Substitutions in a minibinder designed against a MarR family regulator

The target was a MarR family transcriptional regulator from the Rhizobium/Agrobacterium group.

Target sequence: MHRNPNDPKAVFGGAIVVFARRWRMFIDEKLAESGLTDASWTPLIYLHRLGDGLLQKELAAASGLDESSLVRLIDILSQRGLLERRIDPDDRRARRLYLTDDGRQTAAAIRLQLVALENELLADFSDGDVAAVLGICEGVEAKIEKAKSEIKARG

Starting minibinder sequence: SKKERAKFFAKIFENTPEILEKLKKNMKDDEIEFSGGGYGYSPSDRVELKREEIEEAIEELKRKAKELKELLKQ

The predicted pose of the binder on its target:
């Protein structure tokens, strides 16, 4: 991805988009080798990270999935015995999501696979190099968020 | 089905140790930090894993996989 090495800022945006897509595709491919051949591992991992009792819309927002796509994945996870829906005691129209013991164990195993795969991808790079990339990403995200707030305020 | 779920779990638990052995082999120190690729990056999500914790996880996952495979034979 080095079509113009003399002006790295000119290629940064395109390179990050392609990199993020290829990174995710590699992870998906490796998890598929373990039998995770669908996208259901994503909501499983987010529920494991964020804790039991989330509303479906909260999990959708956290995982970046639209609600209709998330419904299908939750059905898959439920059929596999990895999570269950429970009626919200304060709102009988709402469902809250809970990991089963099998779901927790599966999520933990998947997270360990992710750690190993990411470590392999980054093994030849120093912590300083990786920290520099992260610093740039964080700084740019802050500018984007500030710009979005200024647009919203102008109406 | 319950049998398909048991096969799924056995495969996950059996394959995870193989991947973790590679992680252990490549570790330069006795610990690593991780965040998980499916979450995106966040410094607050990082945890440290010691080599011995990874070794314990490998043995536990192997034991669970063996138990599930024995149940599937019944």
């Amino acid at each position: 991805m080095h079509r113009n090495p003399n002006d790295p800022k000119a290629v940064f945006g395109g390179a990050i988009v392609v990199f993020a897509r290829r990174w995710r595709m590699f992870i998906d491919e490796k998890l598929a080798e373990s039998g995770l051949t669908d996208a259901s591992w994503t909501p499983l991992i987010y529920l494991h990270r964020l804790g039991d009792g989330l509303l479906q819309k909260e999990l959708a927002a956290a995982s970046g999935l639209d609600e209709s796509s998330l419904v299908r994945l939750i059905d898959i996870l439920s059929q596999r015995g990895l999570l269950e829906r429970r009626i919200d005691p304060d709102d009988r129209r709402a469902r809250r999501l809970y990991l089963t013991d099998d779901g927790r164990q599966t999520a933990a195993a998947i997270r360990l696979q992710l750690v190993a795969l990411e470590n392999e991808l980054l093994a030849d790079f120093s912590d300083g190099d990786v920290a520099a990339v992260l610093g740039i990403c964080e700084g740019v995200e802050a500018k984007i968020e500030k710009a979005k707030s200024e647009i919203k305020a102008r109406g | 089905s319950k049998k398909e779920r048991a096969k799924f779990f056995a495969k996950i638990f059996e394959n995870t140790p193989e991947i973790l052995e590679k992680l252990k082999k490549n570790m330069k120190d006795d610990e690593i930090e991780f965040s998980g690729g499916g979450y995106g990056y966040s410094p607050s999500d990082r945890v440290e894993l010691k080599r011995e914790e990874i070794e314990e996880a490998i043995e536990e996952l192997k034991r669970k996989a063996k138990e599930l495979k024995e149940l599937l034979k019944q």

All structures and binding effects described here were computed, not measured.

The first design introduced Gly36→Lys/Tyr39→Leu/Asp45→Ile into a loop of the starting binder, which served as the template, the best sequence so far. Gly36 grazed target Arg111 and Glu118, Tyr39 rested against target Tyr46, and Asp45 formed a salt bridge with target Arg49. Following these substitutions, the binder was predicted to bind more weakly. It could not be placed reliably on the target. Loss of the aromatic contact, the charge pair or the flexible glycine could each have contributed.

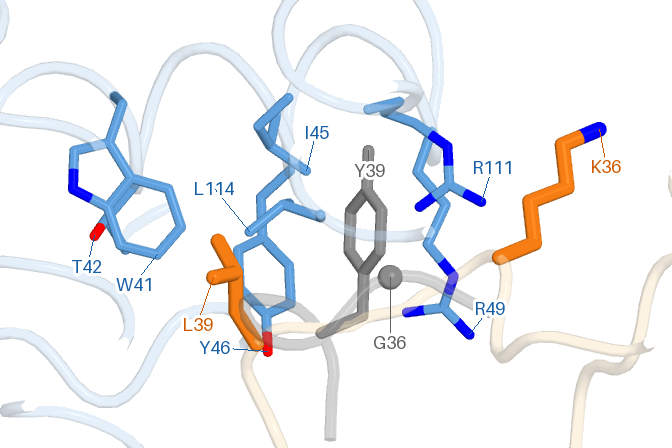
Tyr39→Leu and Gly36→Lys near target Trp41, Tyr46, Arg49 and Arg111, with old side chains in gray, new ones in orange and target residues in blue. Here and below, any dashes link polar atoms that lie close in one sampled model; the discussion ignores those that don't recur across predictions.

Ile12→Asn/Phe13→Tyr/Tyr41→Met altered the binder's first helix and the same loop. In the helix, Ile12 touched target Ser34 and Leu36, and Phe13 touched target Gln105 and Ala109; in the loop, Tyr41 met target Leu134. With these substitutions introduced, the predicted affinity fell sharply. No dependable bound structure emerged. A polar asparagine may have been poorly suited to a site beside a target leucine, but its effect could not be separated from those of the other two changes.

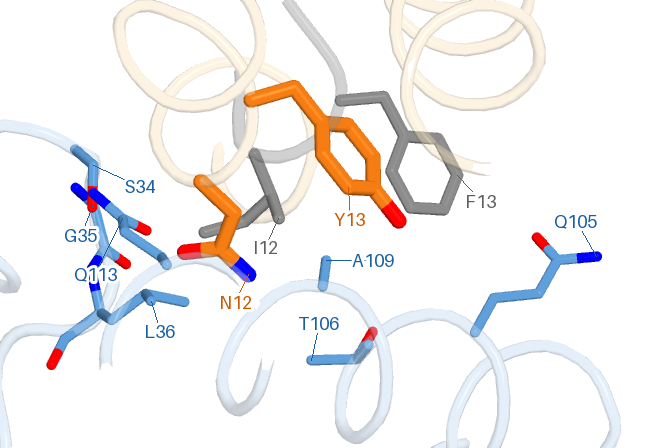
Ile12→Asn and Phe13→Tyr with target Ser34, Leu36, Gln105 and Ala109.

Gly36→Lys/Tyr39→Lys/Asp45→Tyr again replaced the glycine near target Arg111 and Glu118, the tyrosine against target Tyr46 and the aspartate paired with target Arg49. Applied to the template, it yielded a binder expected to hold the target more loosely. The binding geometry was uncertain. Two different sets of replacements at binder positions 39 and 45 had now fared alike, suggesting that the original residues were useful, although the shared Lys36 could also have explained both results.

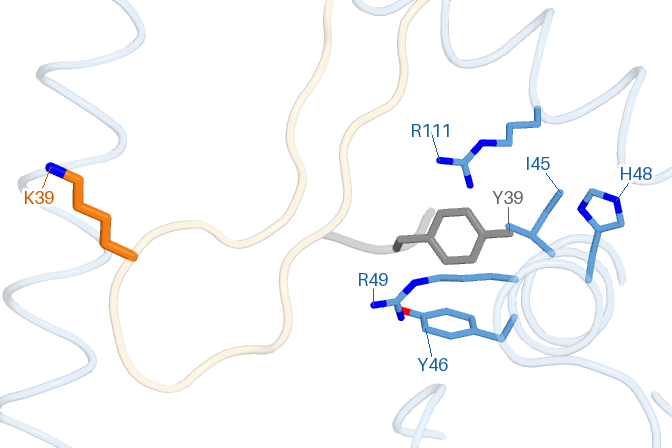
Tyr39→Lys, with the variant laid onto the template's pose, near target Ile45, Tyr46, His48 and Arg49.

In Lys3→Arg/Ile19→Leu/Glu31→Lys, only Ile19 of the first helix lay at the interface, where it touched target Gln113. The computed change in binding was an increase, and this design became the template. Leu19 kept that contact and also reached target Leu117. Elsewhere, binder Phe8 gained contacts with target Leu82 and Thr106, and binder Asn15 hydrogen-bonded to target Ser34, while binder Arg5 left target Arg80 and binder Phe13 and Thr16 left target Ala109. Leucine branches farther from the backbone than isoleucine and favors helices more, which plausibly improved the fit, but it was not tested alone.

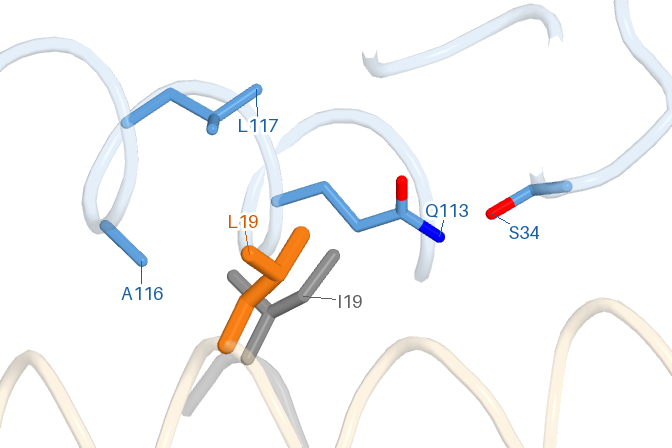
Ile19→Leu with target Ser34, Gln113, Ala116 and Leu117.

Ile12→Leu made the same exchange two helical turns earlier, where the template's isoleucine touched target Ser34. Following this substitution, the binder was predicted to bind more strongly, and Leu12 was carried forward. The new side chain lay against Thr106 and Ala109 on a target helix. Because the two residues are nonpolar isomers, the gain probably reflected shape, with leucine better placed to meet the methyl groups of these small target residues.

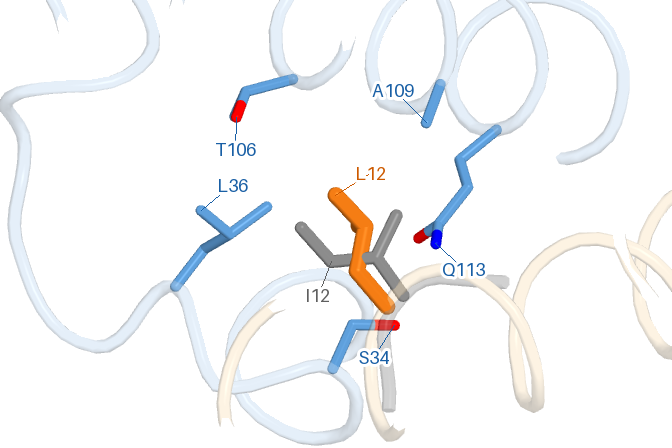
Ile12→Leu with target Ser34, Leu36, Thr106 and Ala109.

Lys22→Ser shortened a residue of the binder's first helix that made only glancing contact with target Glu120. With serine introduced, the modelled affinity fell, and the template was retained. Ser22 had similarly marginal contact with the glutamate, so the contacts alone did not explain the result. The lysine may have supplied a longer-range attraction to the negative charge, or supported the helix better than serine.

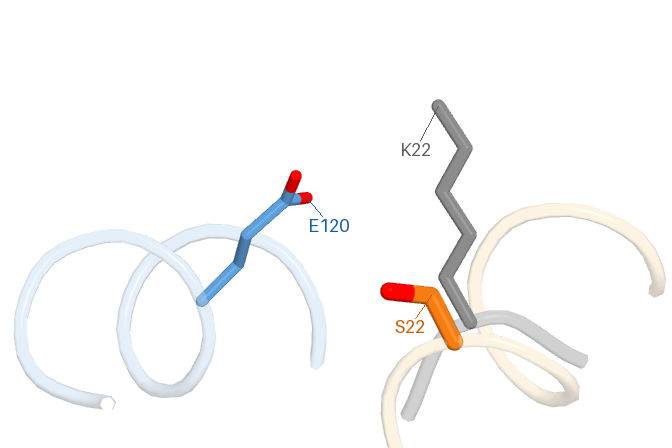
Lys22→Ser beside target Glu120.

Leu19→Glu placed an acidic side chain where the binder's leucine met target Gln113 and Leu117. The substitution yielded a far looser binder in the prediction and was not kept. The variant had no well-defined position on the target. Since both isoleucine and leucine had been accommodated here, the site probably required a nonpolar group, and a carboxylate would have been costly to strip of water beside target Leu117.

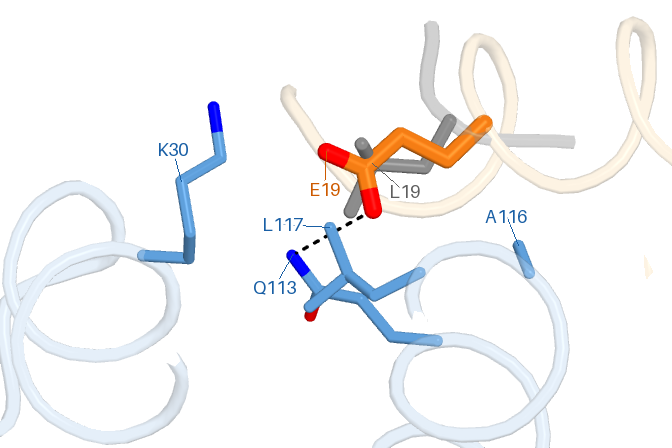
Leu19→Glu with target Lys30, Gln113, Ala116 and Leu117.

Leu61→Tyr changed a residue in the binder's second helix that had no persistent contact with the target. The predicted effect was an increase in binding, and the design became the template. Tyr61 reached target Ala109 and Leu112, which were already partners of binder Leu12 and Leu20, respectively. The longer aromatic side chain appeared to span a gap that leucine could not, enlarging an existing hydrophobic patch.

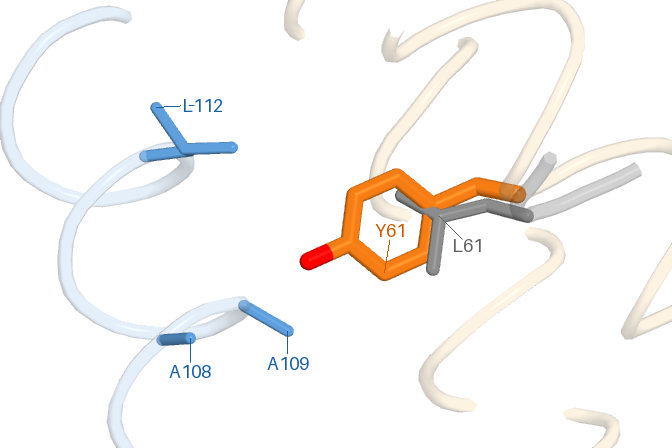
Leu61→Tyr with target Ala108, Ala109 and Leu112.

Leu23→Asn replaced a leucine late in the binder's first helix that lay against target Ala116 and Asn119. After this substitution, the binder was expected to bind more weakly, so leucine stayed. Asn23 still touched Ala116 and formed hydrogen bonds to its backbone and to Asn119. Contacts also appeared between binder Asn26 and target Ala123, and between binder Phe34 and target Arg111. The new hydrogen bonds presumably did little more than replace bonds to water, and so failed to compensate for the lost nonpolar surface.

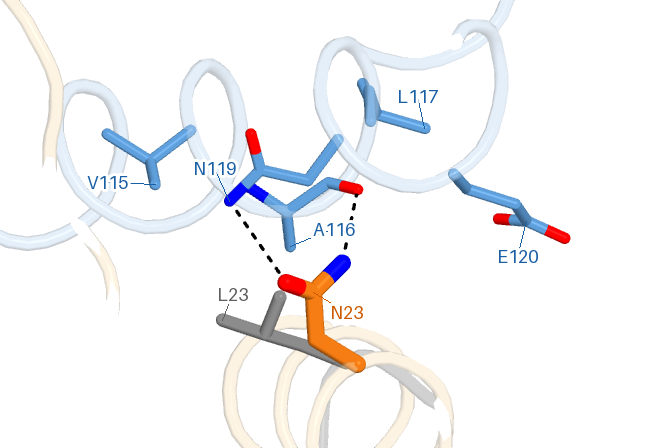
Leu23→Asn with target Val115, Ala116, Asn119 and Glu120.

Leu20→Glu put a charge at the position in the binder's first helix that contacted target Leu112. With glutamate in place, the computed affinity fell steeply. No reliable complex was obtained, but disruption of the hydrophobic contact between the two leucines was a likely cause.

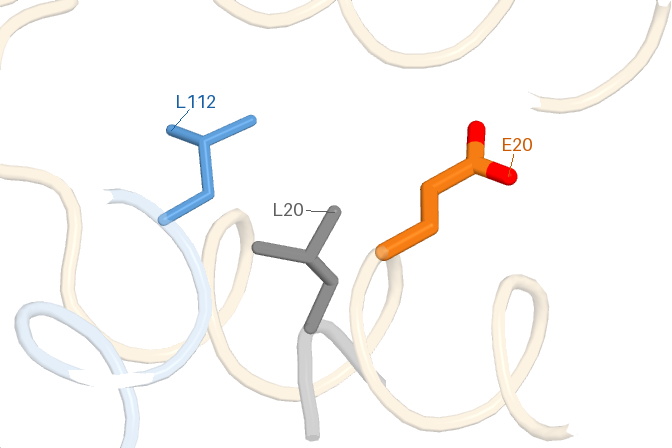
Leu20→Glu beside target Leu112.

Leu20→Gln exchanged the same leucine, still opposite target Leu112 in the template, for an uncharged amide. This yielded a binder predicted to be much looser than the template. Its placement was again unresolved. Glutamine resembles glutamate in size but lacks the charge, so the pair of results pointed to a need for nonpolar character at binder position 20, and Leu20 was retained.

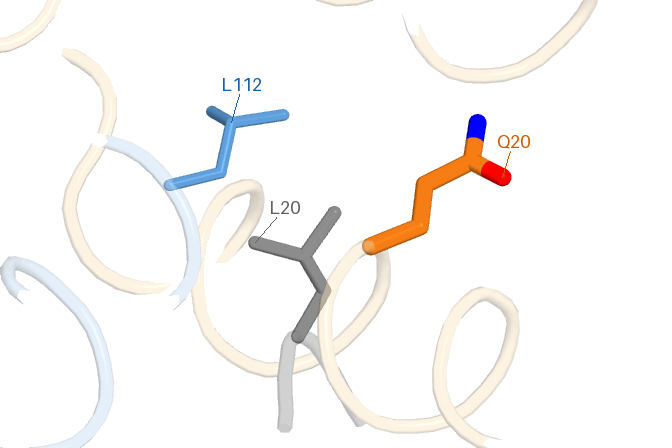
Leu20→Gln beside target Leu112.

Phe9→Ser removed an aromatic ring early in the binder's first helix that leaned on target Asp102. The modelled change in binding was a decrease, leaving the template unaltered. Ser9 made no lasting contact with the target, although binder Leu12 gained target Ile110 and binder Phe13 gained target Gln105 and Ala109. These additions apparently did not make up for the ring, which may have both covered target surface and stabilized the binder's fold.

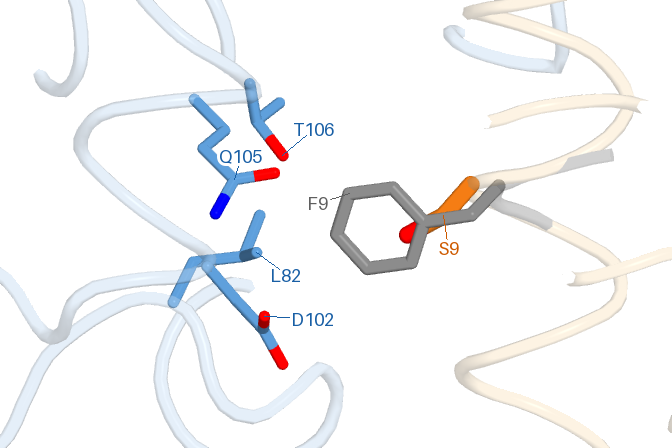
Phe9→Ser with target Leu82, Asp102, Gln105 and Thr106.

Pro17→Ala/Glu18→Lys/Lys69→Glu altered two residues in the binder's first helix and one in its second, none in sustained contact with the target. With these introduced, the predicted affinity rose, and all three entered the template. The new residues also stayed off the target, but binder Lys11 gained a hydrogen bond to the backbone of target Glu33, binder Thr16 regained target Ala109, and binder Lys22 formed a salt bridge with target Glu120. Removing a mid-helix proline may have let the helix seat better, although the charge reversals could also have been responsible.

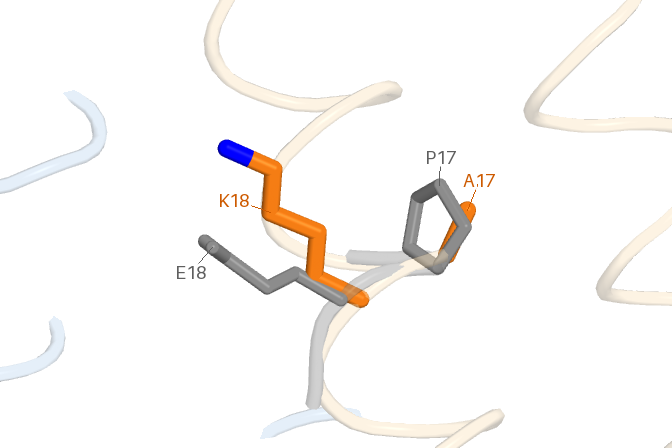
Pro17→Ala and Glu18→Lys, with no target residue close enough to be drawn.

Asn26→Leu placed a nonpolar residue toward the end of the binder's first helix, where asparagine had no regular target partner. Following this substitution, the binder was predicted to bind about as strongly as before, and the template stood. Leu26 touched target Glu120, but the salt bridge from binder Lys22 to that residue disappeared, as did the hydrogen bond from binder Lys11 to target Glu33 and the contact of binder Phe34 with target Glu118. The gain and the losses seemed to cancel.

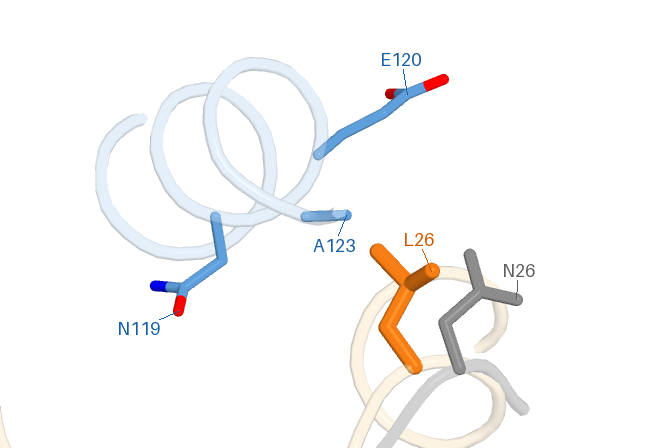
Asn26→Leu with target Asn119, Glu120 and Ala123.

Ser1→Gly/Ile54→Val/Leu71→Lys changed the binder's amino terminus and two residues of its second helix, none of which consistently touched the target. The substitutions yielded a binder computed to be roughly equivalent to the template and were not adopted. The replacements formed no stable target contacts either, consistent with these positions contributing little to the interface.

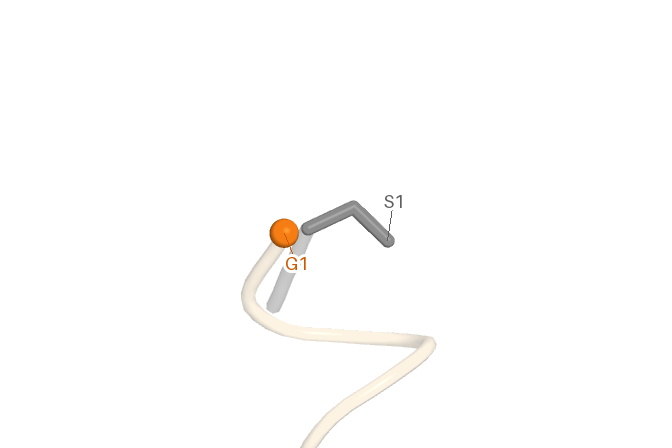
Ser1→Gly, with no target residue near enough to be shown.

Asn15→Gln/Leu23→Tyr/Gly37→Asp enlarged three binder residues. Asn15 hydrogen-bonded to target Ser34 and the backbone of target Glu33, Leu23 met target Ala116 and Asn119, and the backbone of Gly37 in the loop hydrogen-bonded to target Glu118. The predicted result was a decrease in binding. Gln15 touched Ser34 without either hydrogen bond, Tyr23 kept the leucine's partners, and Asp37 lost its hold on the target. Binder Phe34 parted from target Glu118 and Asn119, and binder Ser35 lost a hydrogen bond to Glu118, while binder Arg5 gained contact with target Asp102. Glutamine may have been too long for its site, and aspartate may have distorted the loop or repelled Glu118, but no single cause was isolated.

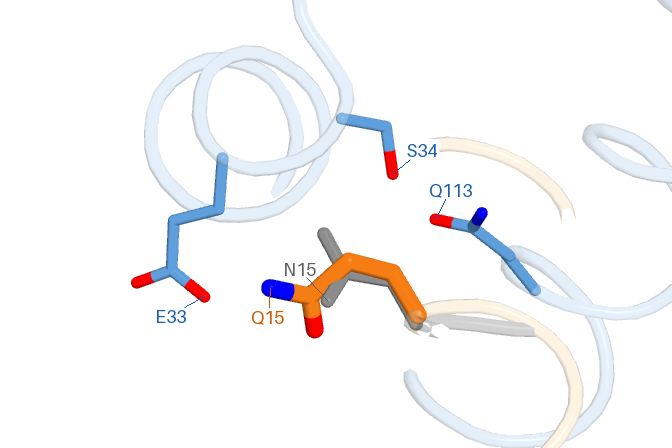
Asn15→Gln with target Glu33, Ser34 and Gln113.

The best design overall therefore carried Lys3→Arg/Ile12→Leu/Pro17→Ala/Glu18→Lys/Ile19→Leu/Glu31→Lys/Leu61→Tyr/Lys69→Glu. It was predicted to bind far better than the starting binder, and its interface was modelled with confidence.

Final sequence: SKRERAKFFAKLFENTAKLLEKLKKNMKDDKIEFSGGGYGYSPSDRVELKREEIEEAIEEYKRKAKELEELLKQ

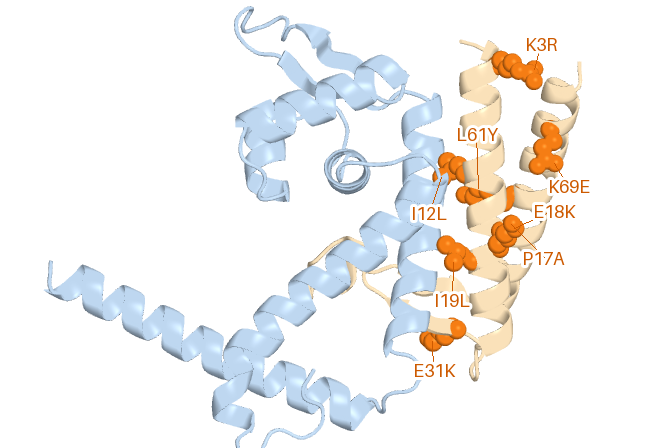
The whole final complex, with the target in pale blue, the binder in pale orange and side chains that differ from the start as orange spheres.

Taken together, the predictions favored a binder that laid nonpolar side chains along the target helix from Asp102 to Glu120. Leucine suited binder positions 12, 19, 20 and 23, which between them covered target Thr106, Ala109, Leu112, Ala116 and Leu117. Phenylalanine was preferred to serine at binder position 9, and tyrosine at position 61 brought the second helix onto the same surface. Polar replacements at binder positions 9, 19, 20 and 23 all lowered predicted binding, most severely at 19 and 20, and at 23 even though new hydrogen bonds formed.

Around this core, the favored design had well-matched polar partners: binder Lys11 and Asn15 for target Glu33 and Ser34, and binder Arg5, Lys22 and Asp45 for target Asp102, Glu120 and Arg49, respectively. Of these, only Lys22 was tested alone. On the less certain evidence of combined substitutions, the predictions also favored avoiding proline at binder position 17 and leaving the loop intact, with Tyr39 against target Trp41 and Tyr46, and with no bulky or charged replacements for Gly36 and Gly37, where the binder's backbone hydrogen-bonded to target Arg111 and Glu118.